Engineer: The target is a STAS/SEC14 domain-containing protein from Flammeovirgaceae.

Target sequence: MLENLNTLKSNPNYKISRERKSNIIIMEFIGDISDEIYKEIWITSANLANEYHANKFILDQTGIGKVNFKSRSWAVLIFFPSLKKRLGTNVAGAVITSKQLIHKSGVQYLMQAFKKFTGYQVNISPSYQEAIEWLGSFD

Starting binder: MFDPEEELEELKVFIENLEEKEKTSSKSEFPDKEDLKYMLIVLEALFEAFKYLDKHAPKKSSEEFQKRKEKYLKRAKEIYKKVKKMLKKLQ

Computed backbone of the complex, before any changes:
């Protein structure tokens, strides 16, 4: 895994990398993330996915801190609907998160809404290894 | 961990932003059908989140909390009705 990673963009609050073997865009969220940086992560990752013709994503939230409800609302209501237009329907994402975050009810229902609208395959994975394996089975 | 106050605050934020999005769409000469359909899908997910909140919220905080929750649920239902009406006009 680590030997095939190219860092594409990095700062104290995020790291966007590409796993070259399977062409996966990896989005690492680090610490408390401002509204401006949160938008930057999503917009940049989508642009890089288009540049590299990538349709597989890992969202690493294991180190994530506070994200304002305004930022999450923006993602769900504004940005995520645009993903279907930006990337088409053949997309898969693996989310790596803490067990504490998995149990939030809003996250579960909004993830189902997103999957229903986009047709994207989304899975919660316990590790990078399992995320890459699952994404490797995606066409 | 489940925190009913935090969950209700997030629902409040989503509903306020959906109200703004609906207001913009209703003033538009050519509203985007896909955006309206997505708003309905999101609102349906929020209704499920309100049901979850009802089931798991502590009883003791309940009267003031329940009034706030019902206020936002009612607003979400009004948005849903308005968006469905707009979609019918475009079909």
């Amino acid at each position: 895994m680590l030997e095939n990673l190219n860092t594409l963009k990095s700062n104290p609050n995020y790291k966007i990398s590409r796993e070259r073997k399977s062409n996966i865009i990896i989005m690492e969220f680090i610490g408390d993330i401002s509204d401006e940086i949160y938008k930057e992560i999503w917009i940049t990752s989508a642009n890089l996915a288009n540049e590299y013709h990538a349709n597989k994503f890992i969202l690493d939230q294991t180190g994530i801190g506070k994200v304002n409800f305004k930022s999450r609302s923006w993602a769900v209501l504004i940005f995520f609907p645009s993903l279907k237009k930006r990337l088409g329907t053949n997309v898969a994402g693996a989310v790596i998160t803490s067990k504490q975050l998995i149990h939030k009810s809003g996250v579960q229902y909004l993830m189902q809404a997103f999957k229903k609208f986009t047709g994207y395959q989304v899975n919660i994975s316990p590790s990078y290894q399992e995320a890459i394996e699952w994404l490797g089975s995606f066409d | 961990m489940f925190d009913p106050e935090e969950e209700l605050e997030e629902l409040k934020v989503f509903i306020e932003n959906l109200e703004e999005k609906e207001k913009t769409s209703s003033k538009s000469e050519f509203p985007d059908k896909e955006d309206l359909k997505y708003m309905l899908i999101v609102l349906e997910a929020l209704f499920e989140a309100f049901k979850y909140l009802d089931k798991h919220a502590p009883k003791k905080s309940s009267e003031e909390f329940q009034k706030r929750k019902e206020k936002y649920l009612k607003r979400a239902k009004e948005i849903y009705k308005k968006v469905k009406k707009m979609l019918k006009k475009l079909q």

All structures and binding effects here come from computation, not measurement.

For the first candidate, do V13->M and F14->M improve or worsen predicted binding?

Analyst: They worsen it greatly. Both lie in the binder's first helix. M13 keeps valine's contact with target F69. M14 touches F69 and retains S73, V76 and L77, but loses L110. A flexible chain may fill this largely hydrophobic patch less well than a ring.

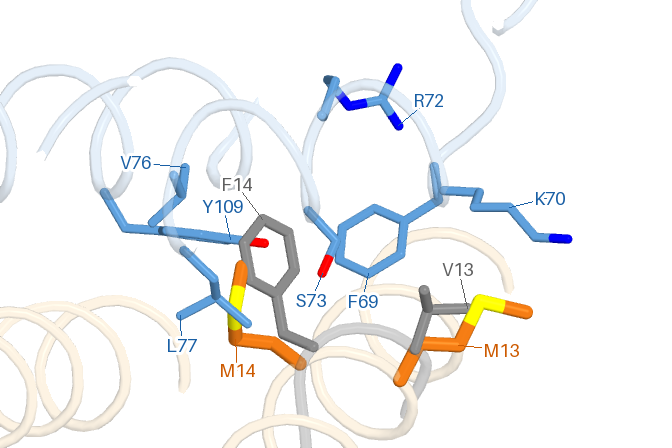
V13->M and F14->M near target F69, S73, V76 and L77, with old side chains gray, new ones orange and target residues blue. Dashes in these pictures mark polar contacts in a single prediction; a bond that most other predictions lack is treated as absent in the text.

Engineer: Do E7->L and V42->A favour or disfavour binding?

Analyst: They strongly disfavour it in the prediction, leaving no reliable bound arrangement. Binder E7 only grazes the target's K104 to G106, while V42, in the second helix, rests on target L77. Those contacts don't reveal which substitution matters.

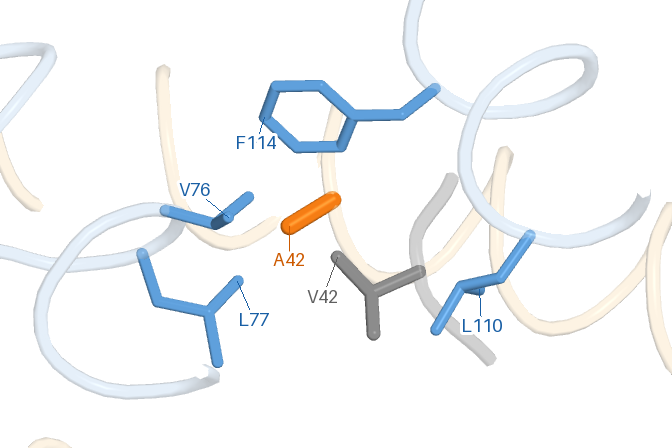
V42->A near target V76, L77 and L110.

Engineer: Do K21->W, A49->I and Y52->Q weaken or strengthen binding?

Analyst: Predicted binding weakens sharply. W21 finds no lasting contact, where lysine brushed target L77 and I78. I49 extends to target G106, Y109 and L110, and Q52 adds a hydrogen bond to Y109. Yet binder E9 leaves target F69 and E10 loses its salt bridge to R72, so the added bulk may shift the fit.

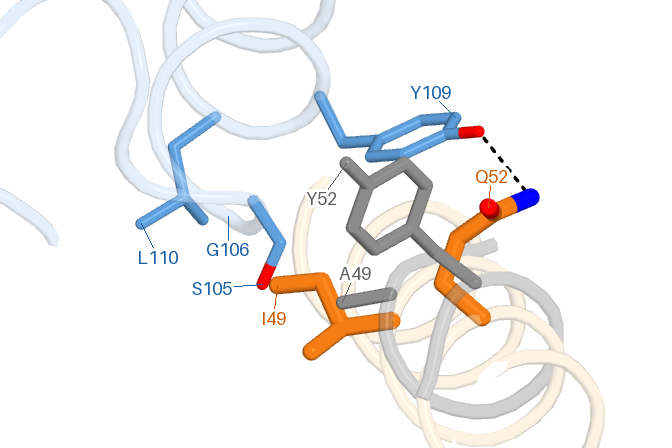
A49->I and Y52->Q near target G106, Y109 and L110.

Engineer: Do L18->F and A45->E reduce affinity?

Analyst: Yes, expected affinity falls steeply, and the binder's placement becomes uncertain. Its L18 normally sits against target L77, and A45 against Y109 and L110. Crowding the first site or burying a charge at the second could explain it.

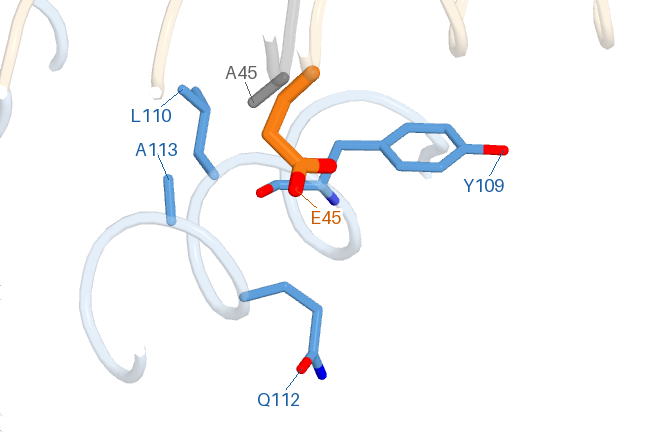
A45->E, overlaid on the earlier design's pose, near target Y109 and L110.

Engineer: With D32->V and V42->L, would the binder lose grip?

Analyst: Yes, its modelled grip loosens drastically, with no convincing pose. Valine cannot make the salt bridge from the binder's loop residue D32 to target K85, and leucine may be too bulky beside target L77.

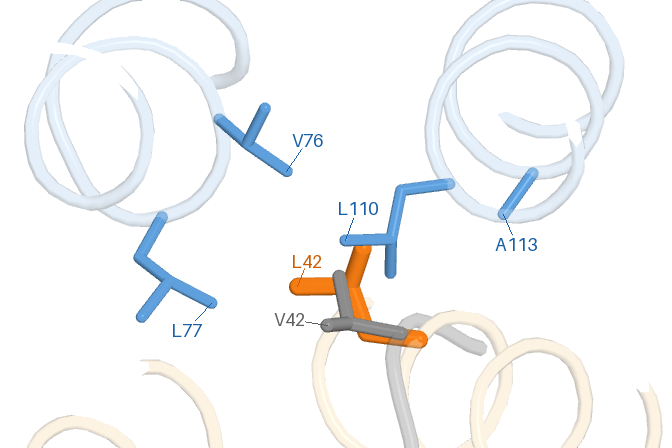
V42->L near target V76, L77 and L110.

Engineer: Would I regret ordering E10->Q with V13->A?

Analyst: Not really; predicted binding is about unchanged. Both still touch target F69. Q10 gives up the R72 salt bridge but meets V107, and A13's backbone hydrogen-bonds to target S73. That salt bridge looks dispensable here. The starting binder remains the best design so far.

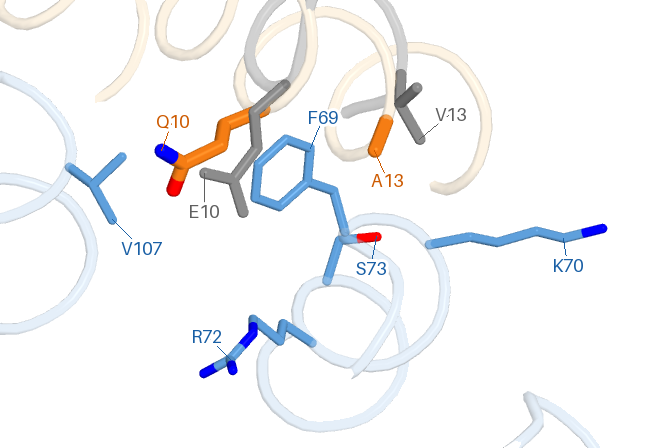
E10->Q and V13->A near target F69, R72, S73 and V107.

Engineer: Do S25->A and E48->K improve or worsen binding?

Analyst: They improve predicted binding, making this the best design so far, so both carry forward. Binder position 25 stays clear of the target, and K48 lies against target Y109 as glutamate did. Binder A49 gains G106, while Y52 meets K104 and hydrogen-bonds to its backbone. Lysine may suit the aromatic neighbour better, though neither substitution is isolated.

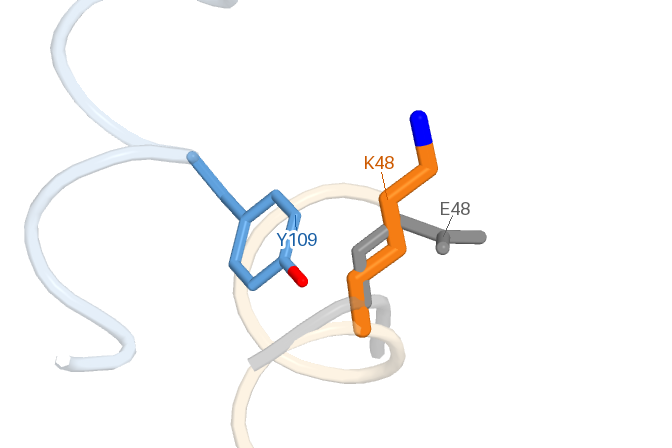
E48->K beside target Y109.

Engineer: Do V13->A and Y38->F favour or disfavour binding?

Analyst: The prediction disfavours them heavily. A13 keeps target F69 but loses K70. F38 still packs against target V76, P81 and F117, but lacks the hydroxyl that bonded to V76's backbone. Since V13->A was tolerated earlier in another combination, I suspect that missing bond.

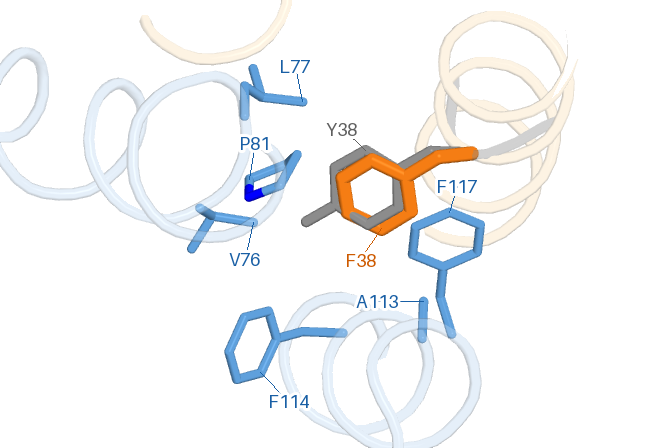
Y38->F near target V76, L77, P81 and F117.

Engineer: Do E7->F, K21->E and Y38->I weaken or strengthen binding?

Analyst: They weaken predicted binding severely, and no dependable complex emerges. In the best design so far, these three residues hydrogen-bond to the target backbone at G106, L77 and V76 respectively. None of the new side chains can donate such a bond, and isoleucine also removes a broad ring. Any of these losses could contribute.

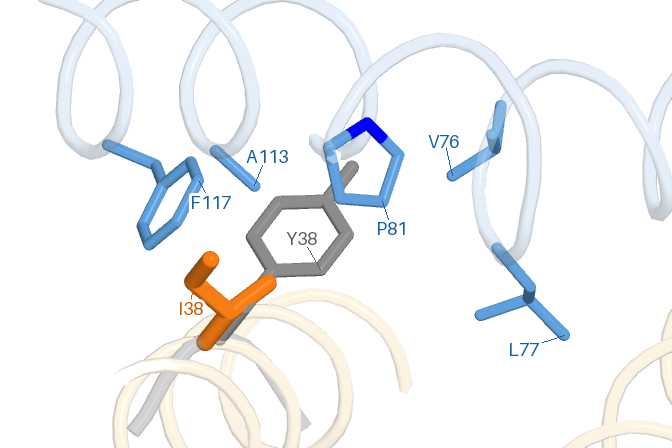
Y38->I, overlaid on the earlier design's pose, near target V76, P81 and F117.

Engineer: Do F14->T and A49->K reduce affinity?

Analyst: Yes, computed affinity drops a long way. T14 keeps target L77 and hydrogen-bonds to Y109, but abandons S73, V76 and L110. K49 moves from target G106 to Y109, which binder K48 no longer touches. Threonine is probably too small to replace the ring, and lysine may disturb its neighbours.

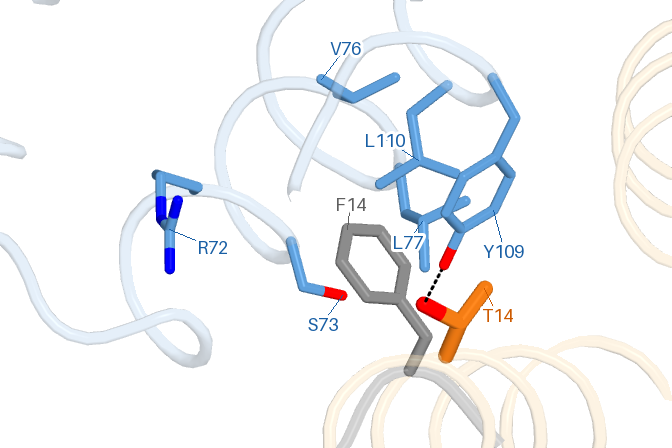
F14->T near target S73, V76, L77, Y109 and L110.

Engineer: Would E9->Q and Y52->F cost the binder its grip?

Analyst: No, the predicted grip stays about the same, and neither is kept. Q9 still lies on target F69. F52 loses the hydrogen bond to K104's backbone but covers K104, S105 and G106. At this target loop, the ring seems to matter more than the hydroxyl.

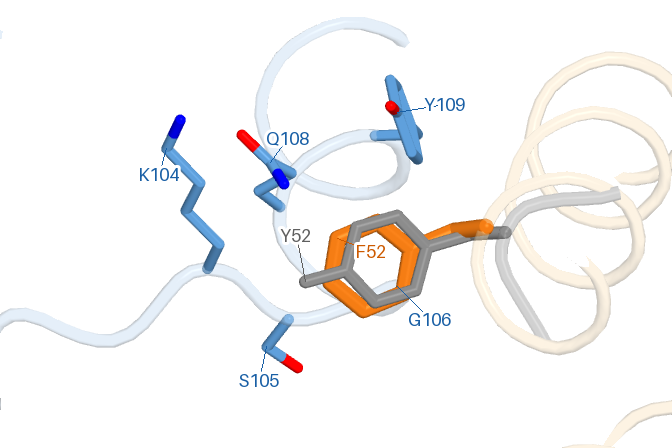
Y52->F near target K104, S105 and G106.

Engineer: Is V13->F with Y52->L an order I'd regret?

Analyst: Probably; predicted binding gets worse. F13 meets the same target residues as valine, F69 and K70. L52 keeps S105 and gains Y109 but leaves K104, and binder A49 loses G106. That fits a preference for a ring at 52, although F13 may share the cost.

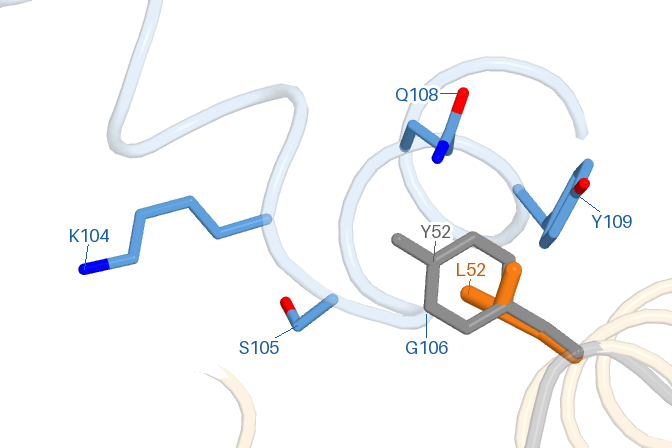
Y52->L near target K104, S105 and Y109.

Engineer: Do F14->Y, K21->Q and V42->A improve or worsen binding?

Analyst: They improve it in the prediction, and all three enter the best design so far. Y14 holds target S73, L77 and L110 but releases V76. Q21 loses lysine's backbone bond to L77, and A42 only skims L77 and L110. Meanwhile binder N17 and Y38 settle against L77, perhaps because the smaller alanine lets the surfaces adjust. Evidently V42->A is tolerated in this company, despite its earlier showing with E7->L.

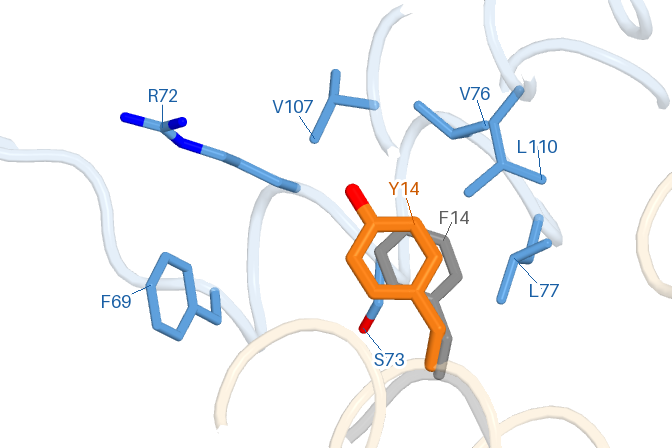
F14->Y near target S73, V76, L77 and L110.

Engineer: Do I41->V and A42->L favour or disfavour binding?

Analyst: They disfavour modelled binding by a wide margin. The shorter V41 keeps target A113 but no longer reaches F117, while L42 presses against V76 and L77. Both candidates with leucine at 42 fare badly, suggesting limited room, though each carries another substitution.

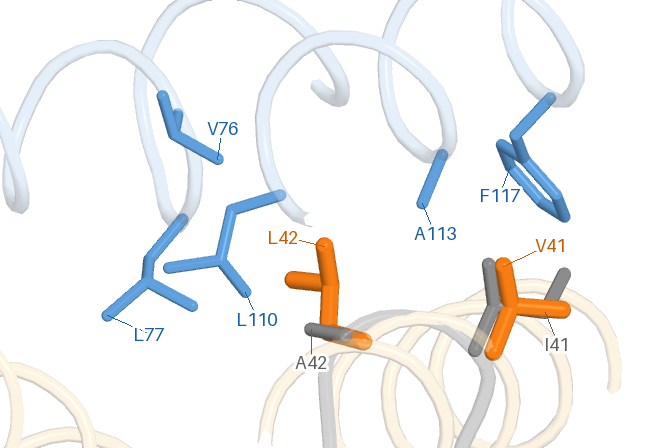
I41->V and A42->L near target V76, L77, A113 and F117.

Engineer: Do E9->Y, D32->L and A45->H weaken or strengthen binding?

Analyst: Expected binding is far weaker, with no trustworthy placement. Beforehand, binder E9 touches target F69, D32 only brushes K85, and A45 nestles against Y109 and L110. As with glutamate, a larger polar residue at 45 may not fit, but the other substitutions could contribute.

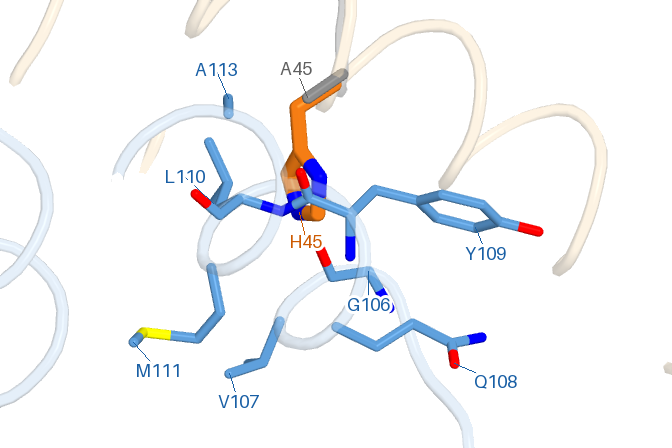
A45->H, overlaid on the earlier design's pose, near target Y109, L110 and A113.

Engineer: Do E7->M and F47->V reduce affinity?

Analyst: No, predicted affinity rises, and both are kept. M7 makes only glancing contact, giving up glutamate's packing on target S105 and hydrogen bond to G106's backbone. Binder E10 takes over both, and F2 reaches target H103. That rearrangement may help. Position 47 has no stable target contact either way, so its role is unexplained.

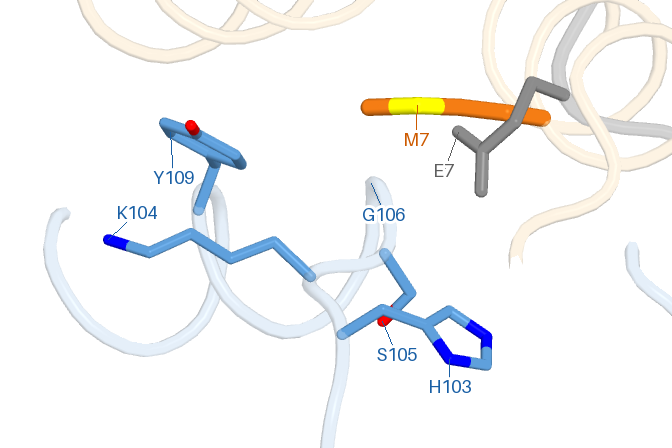
E7->M near target H103, K104, S105 and G106.

Engineer: Which design comes out best overall?

Analyst: That last candidate, which is predicted to bind far better than the start, with a confidently modelled interface. It carries E7->M, F14->Y, K21->Q, S25->A, V42->A, F47->V and E48->K.

Final binder: MFDPEEMLEELKVYIENLEEQEKTASKSEFPDKEDLKYMLIALEALVKAFKYLDKHAPKKSSEEFQKRKEKYLKRAKEIYKKVKKMLKKLQ

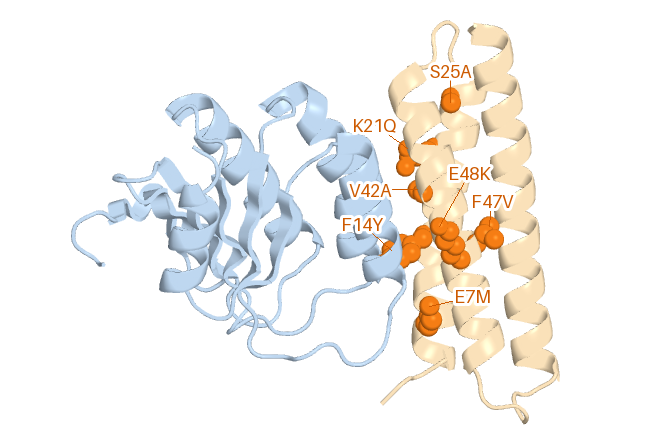
The final complex, with the target pale blue, the binder pale orange and side chains that differ from the start as orange spheres.

Engineer: What does this target want from a binder?

Analyst: The predictions favour two helices covering its hydrophobic surface around L77, L110 and F117. On the binder, they favour an aromatic residue at 14, L18 against L77, isoleucine at 41 to reach F117, and tyrosine at 38, whose hydroxyl bonds to V76's backbone. Positions 42, 45 and 49 seem best kept small.

Around that core, the favoured design has K48 against target Y109, a ring at 52 beside K104, E10 bonding to the backbone of G106 and V107, and acidic D32 and E34 facing K85 and K84. Binder positions 9, 10 and 13, along target F69, tolerate some change.

The predictions argue against losing the rings at 14 or 38, dropping the hydroxyl at 38, and adding bulk or charge at 45 and 49. Because every candidate combines substitutions, these position-by-position preferences remain inferences.